Designing an antibody Fv against ribonuclease P protein component 2

The target is ribonuclease P protein component 2 from Candidatus Micrarchaeota, a subunit of the enzyme that trims precursor tRNAs.

Target sequence: MIPTMREKRRYIHFKLECNRRLSETEAKDELYNAILSFLGELGFSKANPRLVEFNDNSGILMCCNPEVQRVKAALALVDKIKGENGCIRVLKVSGMIGKLQ

Starting heavy-chain and light-chain variable domains: VH: QVKLVQSGAEVKKPGASVKVSCKASGYTFTDYFIAWVRQAPGQGLEWIGEIDPEDGETNYAQKFQGRATMTADTSTSTVYMELSSLRSEDTAVYYCARIIPVPGIMSVWGQGTTVTVSS VL: DIQMTQSPSSLSASVGDRVTITCQASQDIDNALNWYQQKPGKAPKLLIYYAEERGSGVPSRFSGSGSGTDYTFTISSLQPEDIATYYCQQGYDSPSTFGGGTKVEIK

Predicted structure:
């Protein structure tokens, strides 16, 4: 059962900086592999990352709030995308806080 | 493929209630909120409210507080919006949309349900 | 409530023209500003989210910009299929609110 509290979810707004335009499936693979490599299987399960929006190398990745800093670290360590030089730039992290105001 | 399919058109008299359904498919139902937005003939878009299908938490625009009721059935991946004490001004097309709550992106919309309130 | 003031309410332009629509929020909405296209009889379709990001499958002639309270939507080269009404929407705070819409027609 997925936790229902809104403060448990964070939305990471990101951009893939690379020479290729990736499909959603390719982007999901790159993102999830980066997170899995850094956090390991247990950490990945705890973070429960989900790609919720993607187009034109930009998107939104949802994850469990306690793990957001580790997920950001995993993304920051990426220096290759599809085997070519590239990076993942985090633009902003948003929570459900705006709705509660 | 992500899809929201709404129930069919309704004709109601003033004072009645209407209940519109929105069935989701192609994604994890509890990961996204569902918003309801309406559009009266020749008018703009008006946000009614939203529901978190995970726990049933709702938030309504002040104008609809007390008249609108949204519920979610996770077993059928369906959201319902009921509007009571209908008036002629409630004649509109009612849309459901899947949202990411912050920044409130409505990326997938239902086809709309026409509700006509006439005497 | 955050009021969204959208202008113009309608415009008419030729194929190939650059079209600009503006939206002003009554307070800073931190780029939580989305743009939708609606054709007659159809549900709205997301074009731009987070002020400047294109939605999936959206042609590159559509773009958005702005920050704070002032946002702009641009069609760089108007096409016949772009006849529609366009809406801005803030997703910063509840209730979410829409601009009044801009009806775009071809001369």
């Amino acid at each position: 059962m997925i936790p229902t509290m809104r403060e448990k979810r964070r939305y990471i707004h990101f951009k893939l900086e690379c020479n290729r335009r990736l499909s959603e499936t390719e982007a999901k693979d790159e993102l999830y592999n980066a997170i899995l490599s850094f956090l390991g299987e247990l950490g990945f399960s705890k973070a429960n990352p989900r790609l919720v929006e993607f187009n034109d190398n930009s998107g939104i990745l949802m994850c469990c709030n306690p793990e957001v800093q580790r997920v950001k670290a995993a993304l920051a360590l990426v220096d290759k995308i599809k085997g070519e030089n590239g990076c993942i730039r985090v633009l902003k992290v948003s929570g459900m806080i705006g709705k509660l105001q | 493929q992500v899809k929201l399919v709404q129930s069919g058109a309704e004709v109601k008299k003033p004072g009645a209630s209407v209940k519109v359904s929105c069935k989701a498919s192609g994604y994890t139902f509890t990961d996204y909120f569902i918003a309801w937005v309406r559009q009266a003939p020749g008018q703009g878009l008006e946000w009614i409210g939203e529901i978190d299908p995970e726990d049933g938490e709702t938030n309504y625009a002040q104008k609809f507080q007390g008249r609108a009721t949204m519920t979610a059935d996770t077993s059928t991946s369906t959201v319902y919006m009921e509007l009571s004490s209908l008036r002629s001004e409630d004649t509109a097309v009612y849309y459901c949309a899947r949202i990411i709550p912050v920044p409130g992106i409505m990326s997938v919309w239902g086809q709309g349900t026409t509700v006509t309130v006439s005497s | 409530d955050i009021q969204m003031t959208q202008s113009p309410s309608s415009l008419s332009a030729s194929v190939g023209d650059r079209v600009t629509i503006t939206c002003q929020a009554s307070q800073d909405i931190d780029n939580a500003l989305n743009w939708y296209q609606q054709k007659p009889g159809k549900a709205p379709k997301l074009l731009i989210y987070y002020a400047e990001e294109r939605g999936s499958g959206v042609p590159s002639r559509f773009s958005g910009s702005g920050s704070g309270t002032d946002y702009t939507f641009t069609i760089s080269s108007l096409q016949p299929e772009d006849i529609a009404t366009y809406y801005c929407q803030q997703g910063y705070d509840s209730p979410s609110t829409f601009g009044g819409g801009t009806k775009v027609e071809i001369k």

Numbering runs sequentially along each chain. The site is a set of strands with adjoining loops, where target Tyr11, His13, Val52 and Ile60 offer packing surface among the charged Arg9, Arg50, Asp56 and Lys92. All structures and binding effects here come from evaluating computer-built interfaces, not from measurement. Each mutant is compared with its parent, the best design so far.

Mutant 1. Owing to heavy-chain Tyr32Ile and Val102Ile, the complex is predicted to weaken. In the parent, Tyr32 of CDR-H1 rests on target Val52, and Val102 of CDR-H3 on target Ser94, Gly95 and Met96. The mutant has no reliable pose, so we cannot say which substitution is responsible.

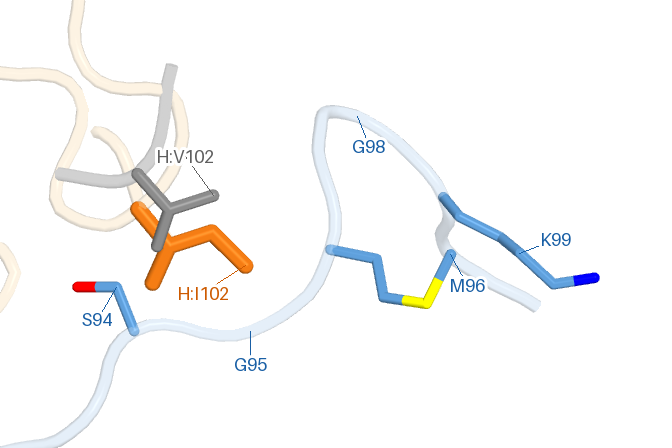
Heavy-chain Val102Ile near target Ser94, Gly95 and Met96, with the old side chain gray, the new one orange and target residues blue. Each close-up shows one of several predicted models, with close polar atoms joined by dashes; the description keeps to bonds found in a majority of the models.

Mutant 2. In silico, the affinity of heavy-chain Thr28Tyr falls far below the parent's. Thr28, in CDR-H1, only grazes target Arg50, and the tyrosine version finds no convincing placement. A large ring may be hard to accommodate at this edge.

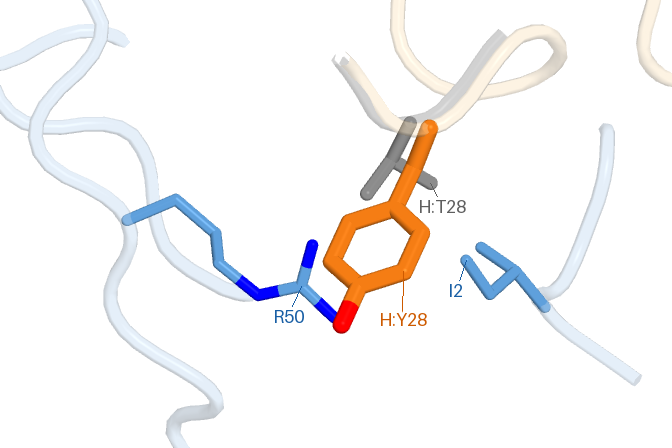
Heavy-chain Thr28Tyr laid onto the parent's pose, near target Ile2 and Arg50.

Mutant 3. The binder bearing heavy-chain Phe33Asn is expected to engage the target far less tightly. Phe33 of CDR-H1 lies against target Met96, a favorable pairing of aromatic ring and thioether. A small polar amide probably cannot replace that nonpolar surface, though there is no dependable pose to check.

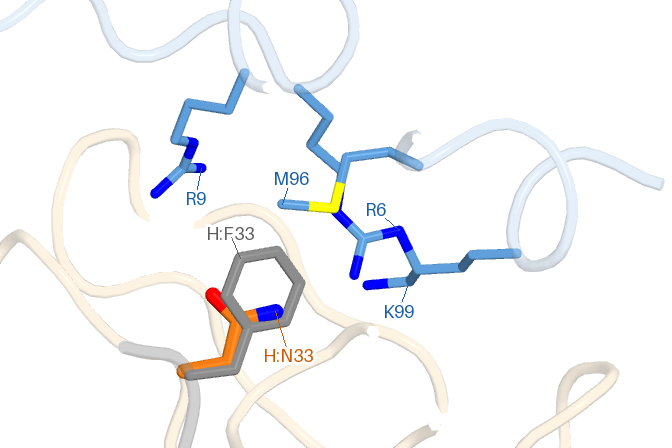
Heavy-chain Phe33Asn laid onto the parent's pose, near target Arg9 and Met96.

Mutant 4. Combining heavy-chain Tyr32Ile, Val102Ile and Pro103Gly gives tighter predicted binding. The pose shifts. Ile32 keeps target Val52, while Ile102 now nestles among target Tyr11, His13, Ile60, Lys92, Val93 and Ser94. Pro103 had leaned on target His13; Gly103 instead makes a backbone-to-backbone hydrogen bond with target Leu100. Heavy-chain Phe33, Glu50 and Glu57 pick up target Ile97.

Only Pro103Gly separates this from mutant 1, so it makes the difference in this background. Glycine has the flexibility and backbone NH that proline lacks, which may let the loop settle. All three substitutions carry forward.

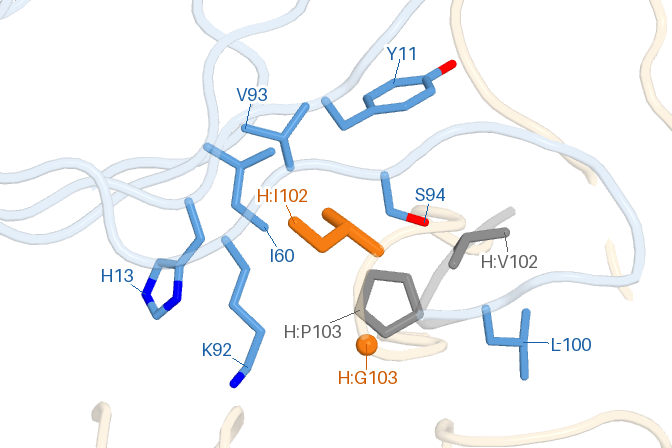
Heavy-chain Val102Ile and Pro103Gly with target Tyr11, His13, Ile60 and Leu100.

Mutant 5. With heavy-chain Asp52Asn and Glu54Ala plus light-chain Arg54Leu, the modelled complex weakens sharply and has no trustworthy pose. In CDR-H2, Asp52 forms salt bridges with target Lys8 and Arg9, and Glu54 with Arg9. In CDR-L2, Arg54 pairs with target Asp56. Removing three complementary charges is a plausible cause, but their shares cannot be separated here.

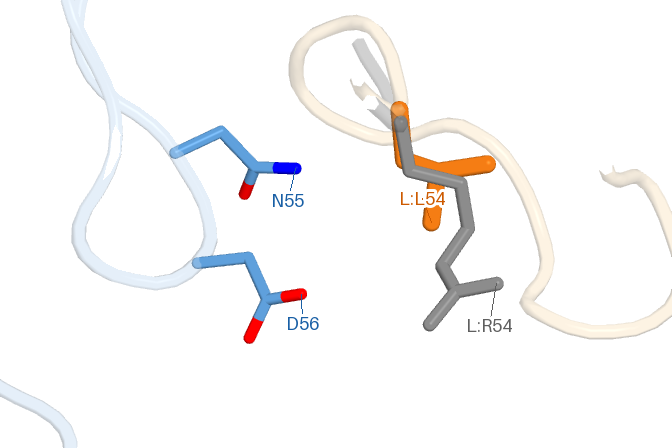
Light-chain Arg54Leu beside target Asn55 and Asp56.

Mutant 6. For light-chain Gly55Gln, computed affinity declines. The backbone of Gly55 hydrogen-bonds to target Asn55, whereas glutamine merely brushes target Glu53 and Asn55. CDR-H3 gains contacts with target Glu53, but heavy-chain Gly103 loses its bond to target Leu100, and heavy-chain Glu50 and Glu57 leave target Ile97. A long side chain here seems to disturb the wider fit.

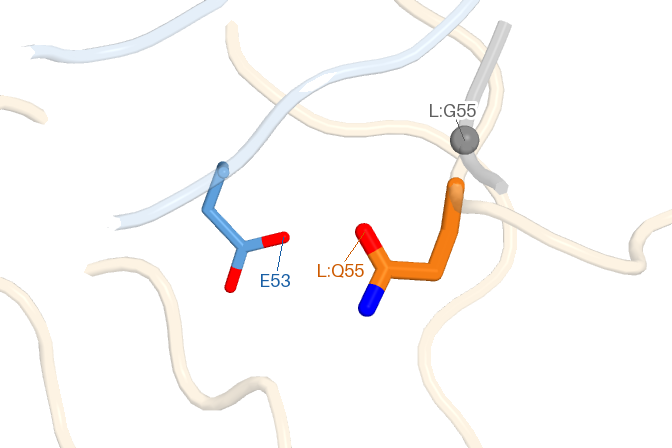
Light-chain Gly55Gln beside target Glu53.

Mutant 7. The binder carrying heavy-chain Glu54Ala is predicted to hold the target about as tightly as the parent. The salt bridge to target Arg9 gives way to packing on target Arg6. Among other changes, heavy-chain Arg98 gains a salt bridge with target Glu53. The original bridge appears dispensable, but the parent stays.

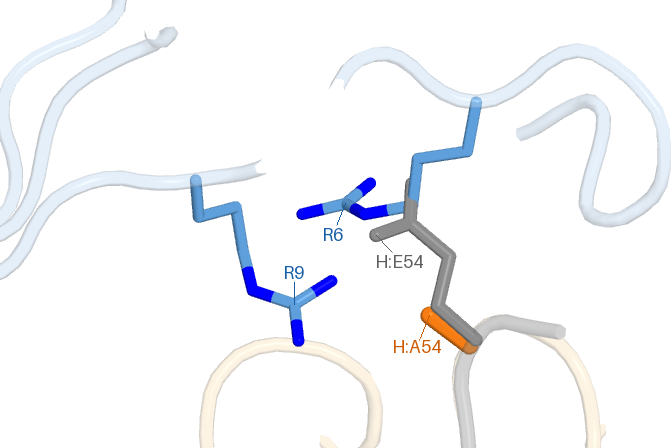
Heavy-chain Glu54Ala with target Arg6 and Arg9.

Mutant 8. Heavy-chain Asp52Trp and Glu54Gln with light-chain Tyr92Ser bind far less tightly in the prediction, and no clear pose emerges. Two acids facing target Lys8 and Arg9 become neutral, one also much bulkier, and CDR-L3 loses the ring that lay on target Gln101. Given mutant 7, losing the charge of Glu54 is unlikely to be the whole explanation.

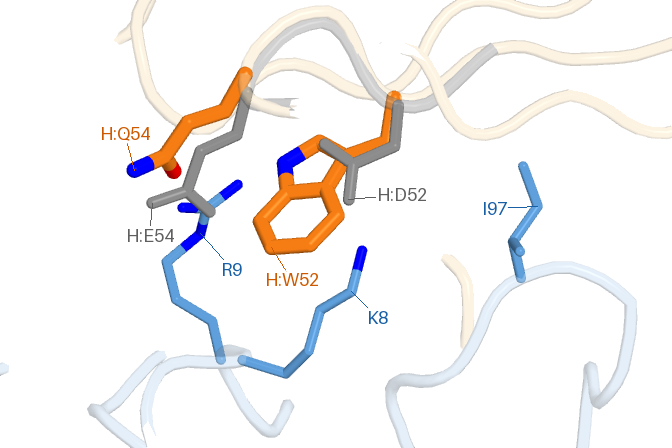
Heavy-chain Asp52Trp and Glu54Gln laid onto the parent's pose, near target Lys8, Arg9 and Ile97.

Mutant 9. Owing to heavy-chain Ile99Ala, the complex is predicted to strengthen. Neither side chain touches the target consistently, and packing on target Ile97 and Tyr11 is actually reduced elsewhere. The contacts do not explain the gain; a smaller residue may ease the conformation of CDR-H3. Ala99 carries forward.

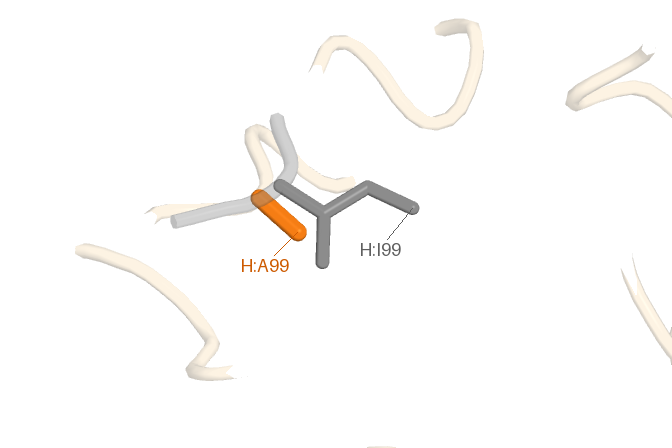
Heavy-chain Ile99Ala, with no target residue close enough to be drawn.

Mutant 10. With heavy-chain Asp52Gly and Pro101Met and light-chain Tyr49His, affinity in silico drops steeply. The parent uses Asp52 for target Lys8 and Arg9, Pro101 for target Tyr11, and the framework residue Tyr49 for target Glu53. With three separate contacts altered and no credible pose, we cannot single out a cause.

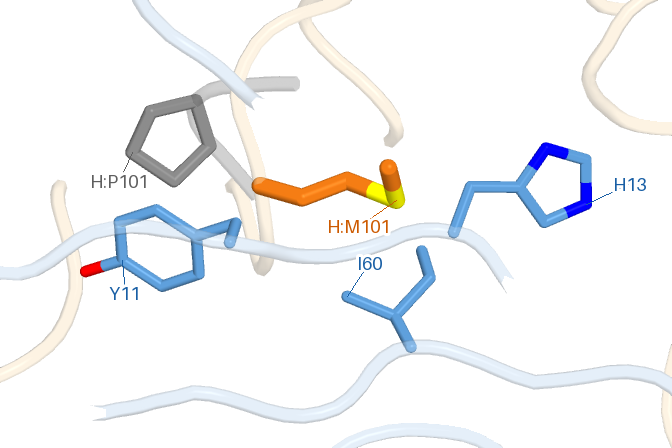
Heavy-chain Pro101Met laid onto the parent's pose, near target Tyr11, His13 and Ile60.

Mutant 11. The binder bearing heavy-chain Gly104Ser and light-chain Ser56Thr is expected to engage the target more tightly. Gly104 had no lasting contact, but serine rests against target Leu100. Ser56 only skimmed target Glu53, Phe54 and Asn55, whereas threonine hydrogen-bonds to Glu53, perhaps because branching steadies its hydroxyl. Either could account for the gain, and both are kept.

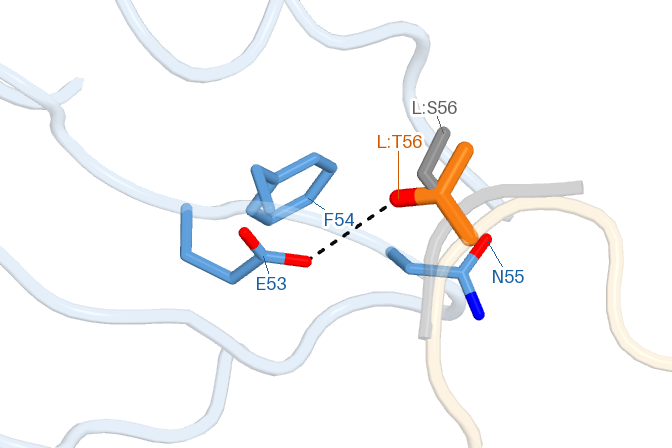
Light-chain Ser56Thr with target Glu53, Phe54 and Asn55.

Mutant 12. Pairing heavy-chain Asp52Glu with light-chain Thr56His gives weaker predicted binding. Glu52 keeps the charge but loses the bridges to target Lys8 and Arg9, only grazing Arg6. Heavy-chain Asp55 and Glu57 also release target Lys8, and His56 lacks threonine's hydrogen bond to target Glu53. Geometry seems to matter as well as charge, though neither substitution is tested alone.

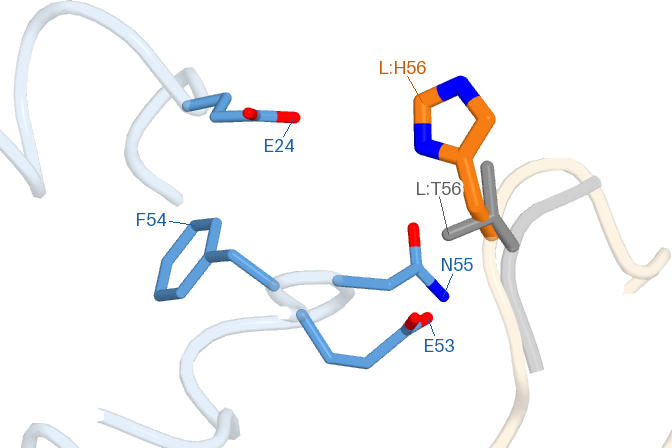
Light-chain Thr56His near target Glu24, Glu53, Phe54 and Asn55.

Mutant 13. With heavy-chain Gly103Thr and light-chain Tyr49Arg and Tyr50Leu, the modelled complex weakens greatly. Arg49 turns packing on target Glu53 into a salt bridge, but the pose moves. Thr103 loses the backbone bond to target Leu100, and Leu50 keeps target His13 and Lys92 without tyrosine's hydrogen bond to Gln101. Light-chain Arg54 also parts from target Asp56. The new charge pair apparently cannot offset the disruption.

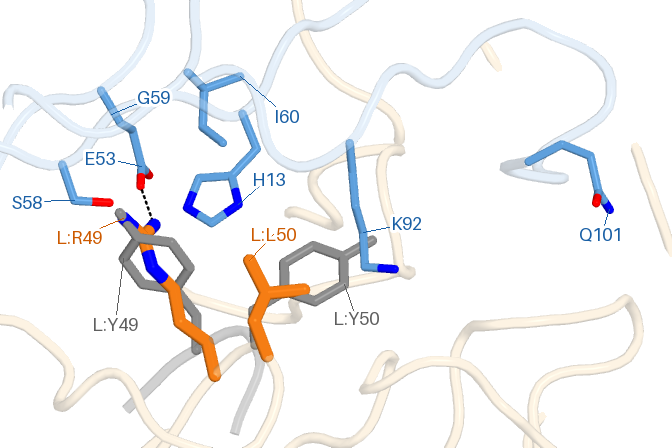
Light-chain Tyr49Arg and Tyr50Leu with target His13, Glu53, Lys92 and Gln101.

Mutant 14. Heavy-chain Glu54Ala, now on the newer parent, again has computed affinity on par with it. Alanine scarcely reaches target Arg9, and neighboring acids lose their bridges to target Lys8, while heavy-chain Ile102 gains target His13. These exposed charge pairs may contribute little net energy. The parent keeps Glu54.

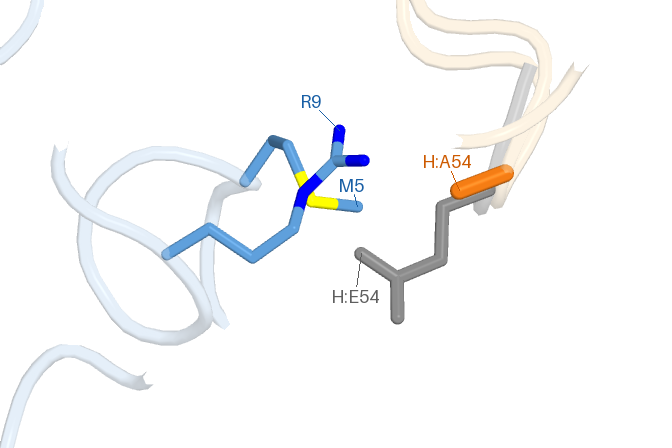
Heavy-chain Glu54Ala near target Met5 and Arg9.

Mutant 15. The binder with heavy-chain Ile100Thr and Pro101Ile and light-chain Tyr92Ser is predicted to engage far less tightly, with no well-defined pose. The parent's Ile100 covers target Val52 and Ile60, its Pro101 meets target Tyr11, and its Tyr92 meets target Gln101. Putting a hydroxyl against a nonpolar patch while removing a loop constraint could be costly, but the effects are entangled.

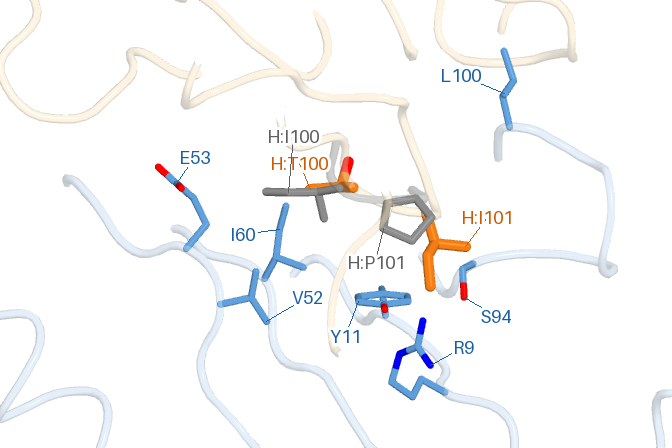
Heavy-chain Ile100Thr and Pro101Ile laid onto the parent's pose, near target Tyr11, Val52 and Ile60.

Mutant 16. Light-chain Glu53Ser and Ser96Trp together give tighter predicted binding. Ser53 keeps a hydrogen bond to target His13 while giving up glutamate's links to target Lys15 and Ser58. In CDR-L3, Ser96 hardly reached target Leu100, whereas tryptophan lays its broad ring against target Gln101. Heavy-chain Ile100 regains target Tyr11, and light-chain Tyr49 adds target His13. Added packing may outweigh the lost salt bridge, and the pair carries forward with shared credit.

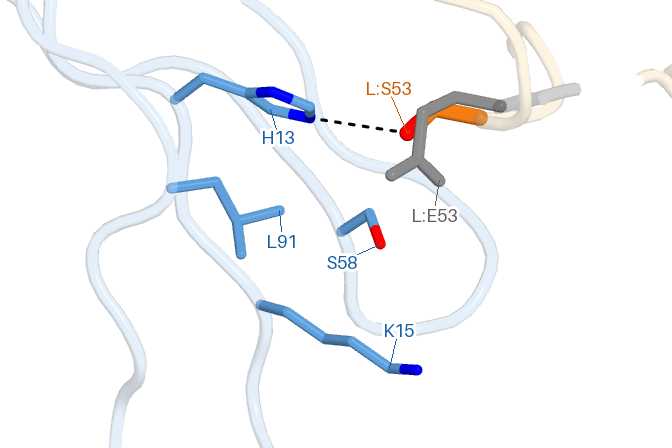
Light-chain Glu53Ser with target His13, Lys15 and Ser58.

Mutant 17. Owing to heavy-chain Pro101Val, the complex is predicted to weaken severely. Both residues lie against target Tyr11, so the contacts do not explain the loss. Proline probably holds CDR-H3 in a useful shape, a reading consistent with mutants 10 and 15, which also replace it.

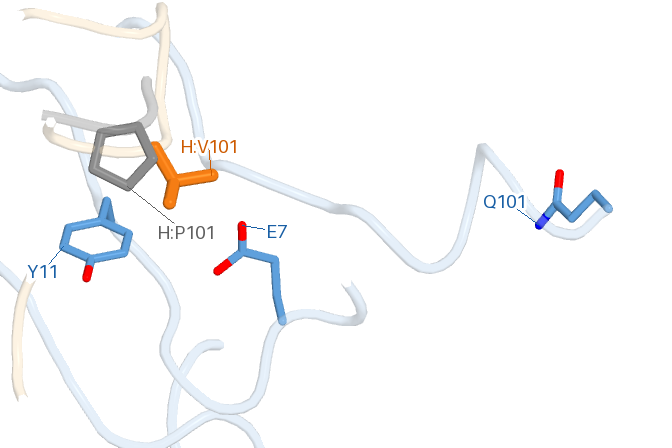
Heavy-chain Pro101Val with target Glu7, Tyr11 and Gln101.

The best design overall is mutant 16, which has a confidently modelled interface and is predicted to bind far better than the starting design. It carries heavy-chain Tyr32Ile, Ile99Ala, Val102Ile, Pro103Gly and Gly104Ser, and light-chain Glu53Ser, Ser56Thr and Ser96Trp.

Final sequences: VH: QVKLVQSGAEVKKPGASVKVSCKASGYTFTDIFIAWVRQAPGQGLEWIGEIDPEDGETNYAQKFQGRATMTADTSTSTVYMELSSLRSEDTAVYYCARAIPIGSIMSVWGQGTTVTVSS VL: DIQMTQSPSSLSASVGDRVTITCQASQDIDNALNWYQQKPGKAPKLLIYYAESRGTGVPSRFSGSGSGTDYTFTISSLQPEDIATYYCQQGYDSPWTFGGGTKVEIK

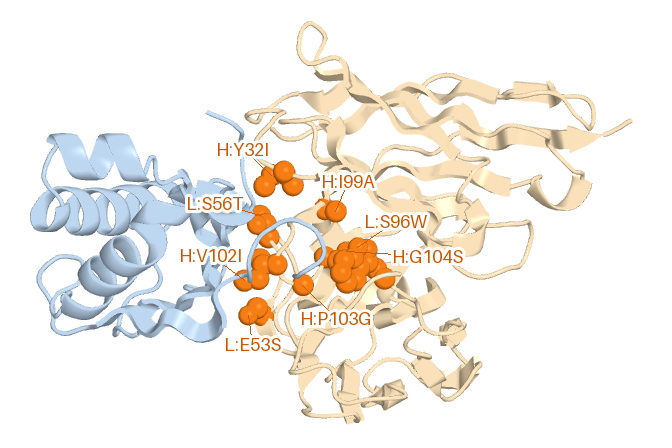
The whole final complex, target pale blue and binder pale orange, with side chains that differ from the start as orange spheres.

What does this target want? The predictions favor a nonpolar center, with heavy-chain Ile32, Ile100, Pro101 and Ile102 covering target Tyr11, Val52 and Ile60, and Phe33 on target Ile97. Within CDR-H3, they favor proline at 101, glycine at 103 and the smaller alanine at 99.

Around that center, the favored design sets heavy-chain Asp52 against target Lys8 and Arg9, and Asp31 against target Arg50. Light-chain Asp30 and Arg54 pair with target Lys92 and Asp56. Every mutant replacing Asp52 fares worse, although always alongside other substitutions, while heavy-chain Glu54 is optional. The light chain also supplies aromatic rings at 49, 50 and 96 for target His13, Lys92 and Gln101, and small hydroxyl side chains at 53 and 56 for target His13 and Glu53.

The predictions argue against a bulky ring at heavy-chain 28, a small polar residue at heavy-chain 33, a long side chain at light-chain 55, and replacing heavy-chain Pro101, even with a residue that keeps its contact.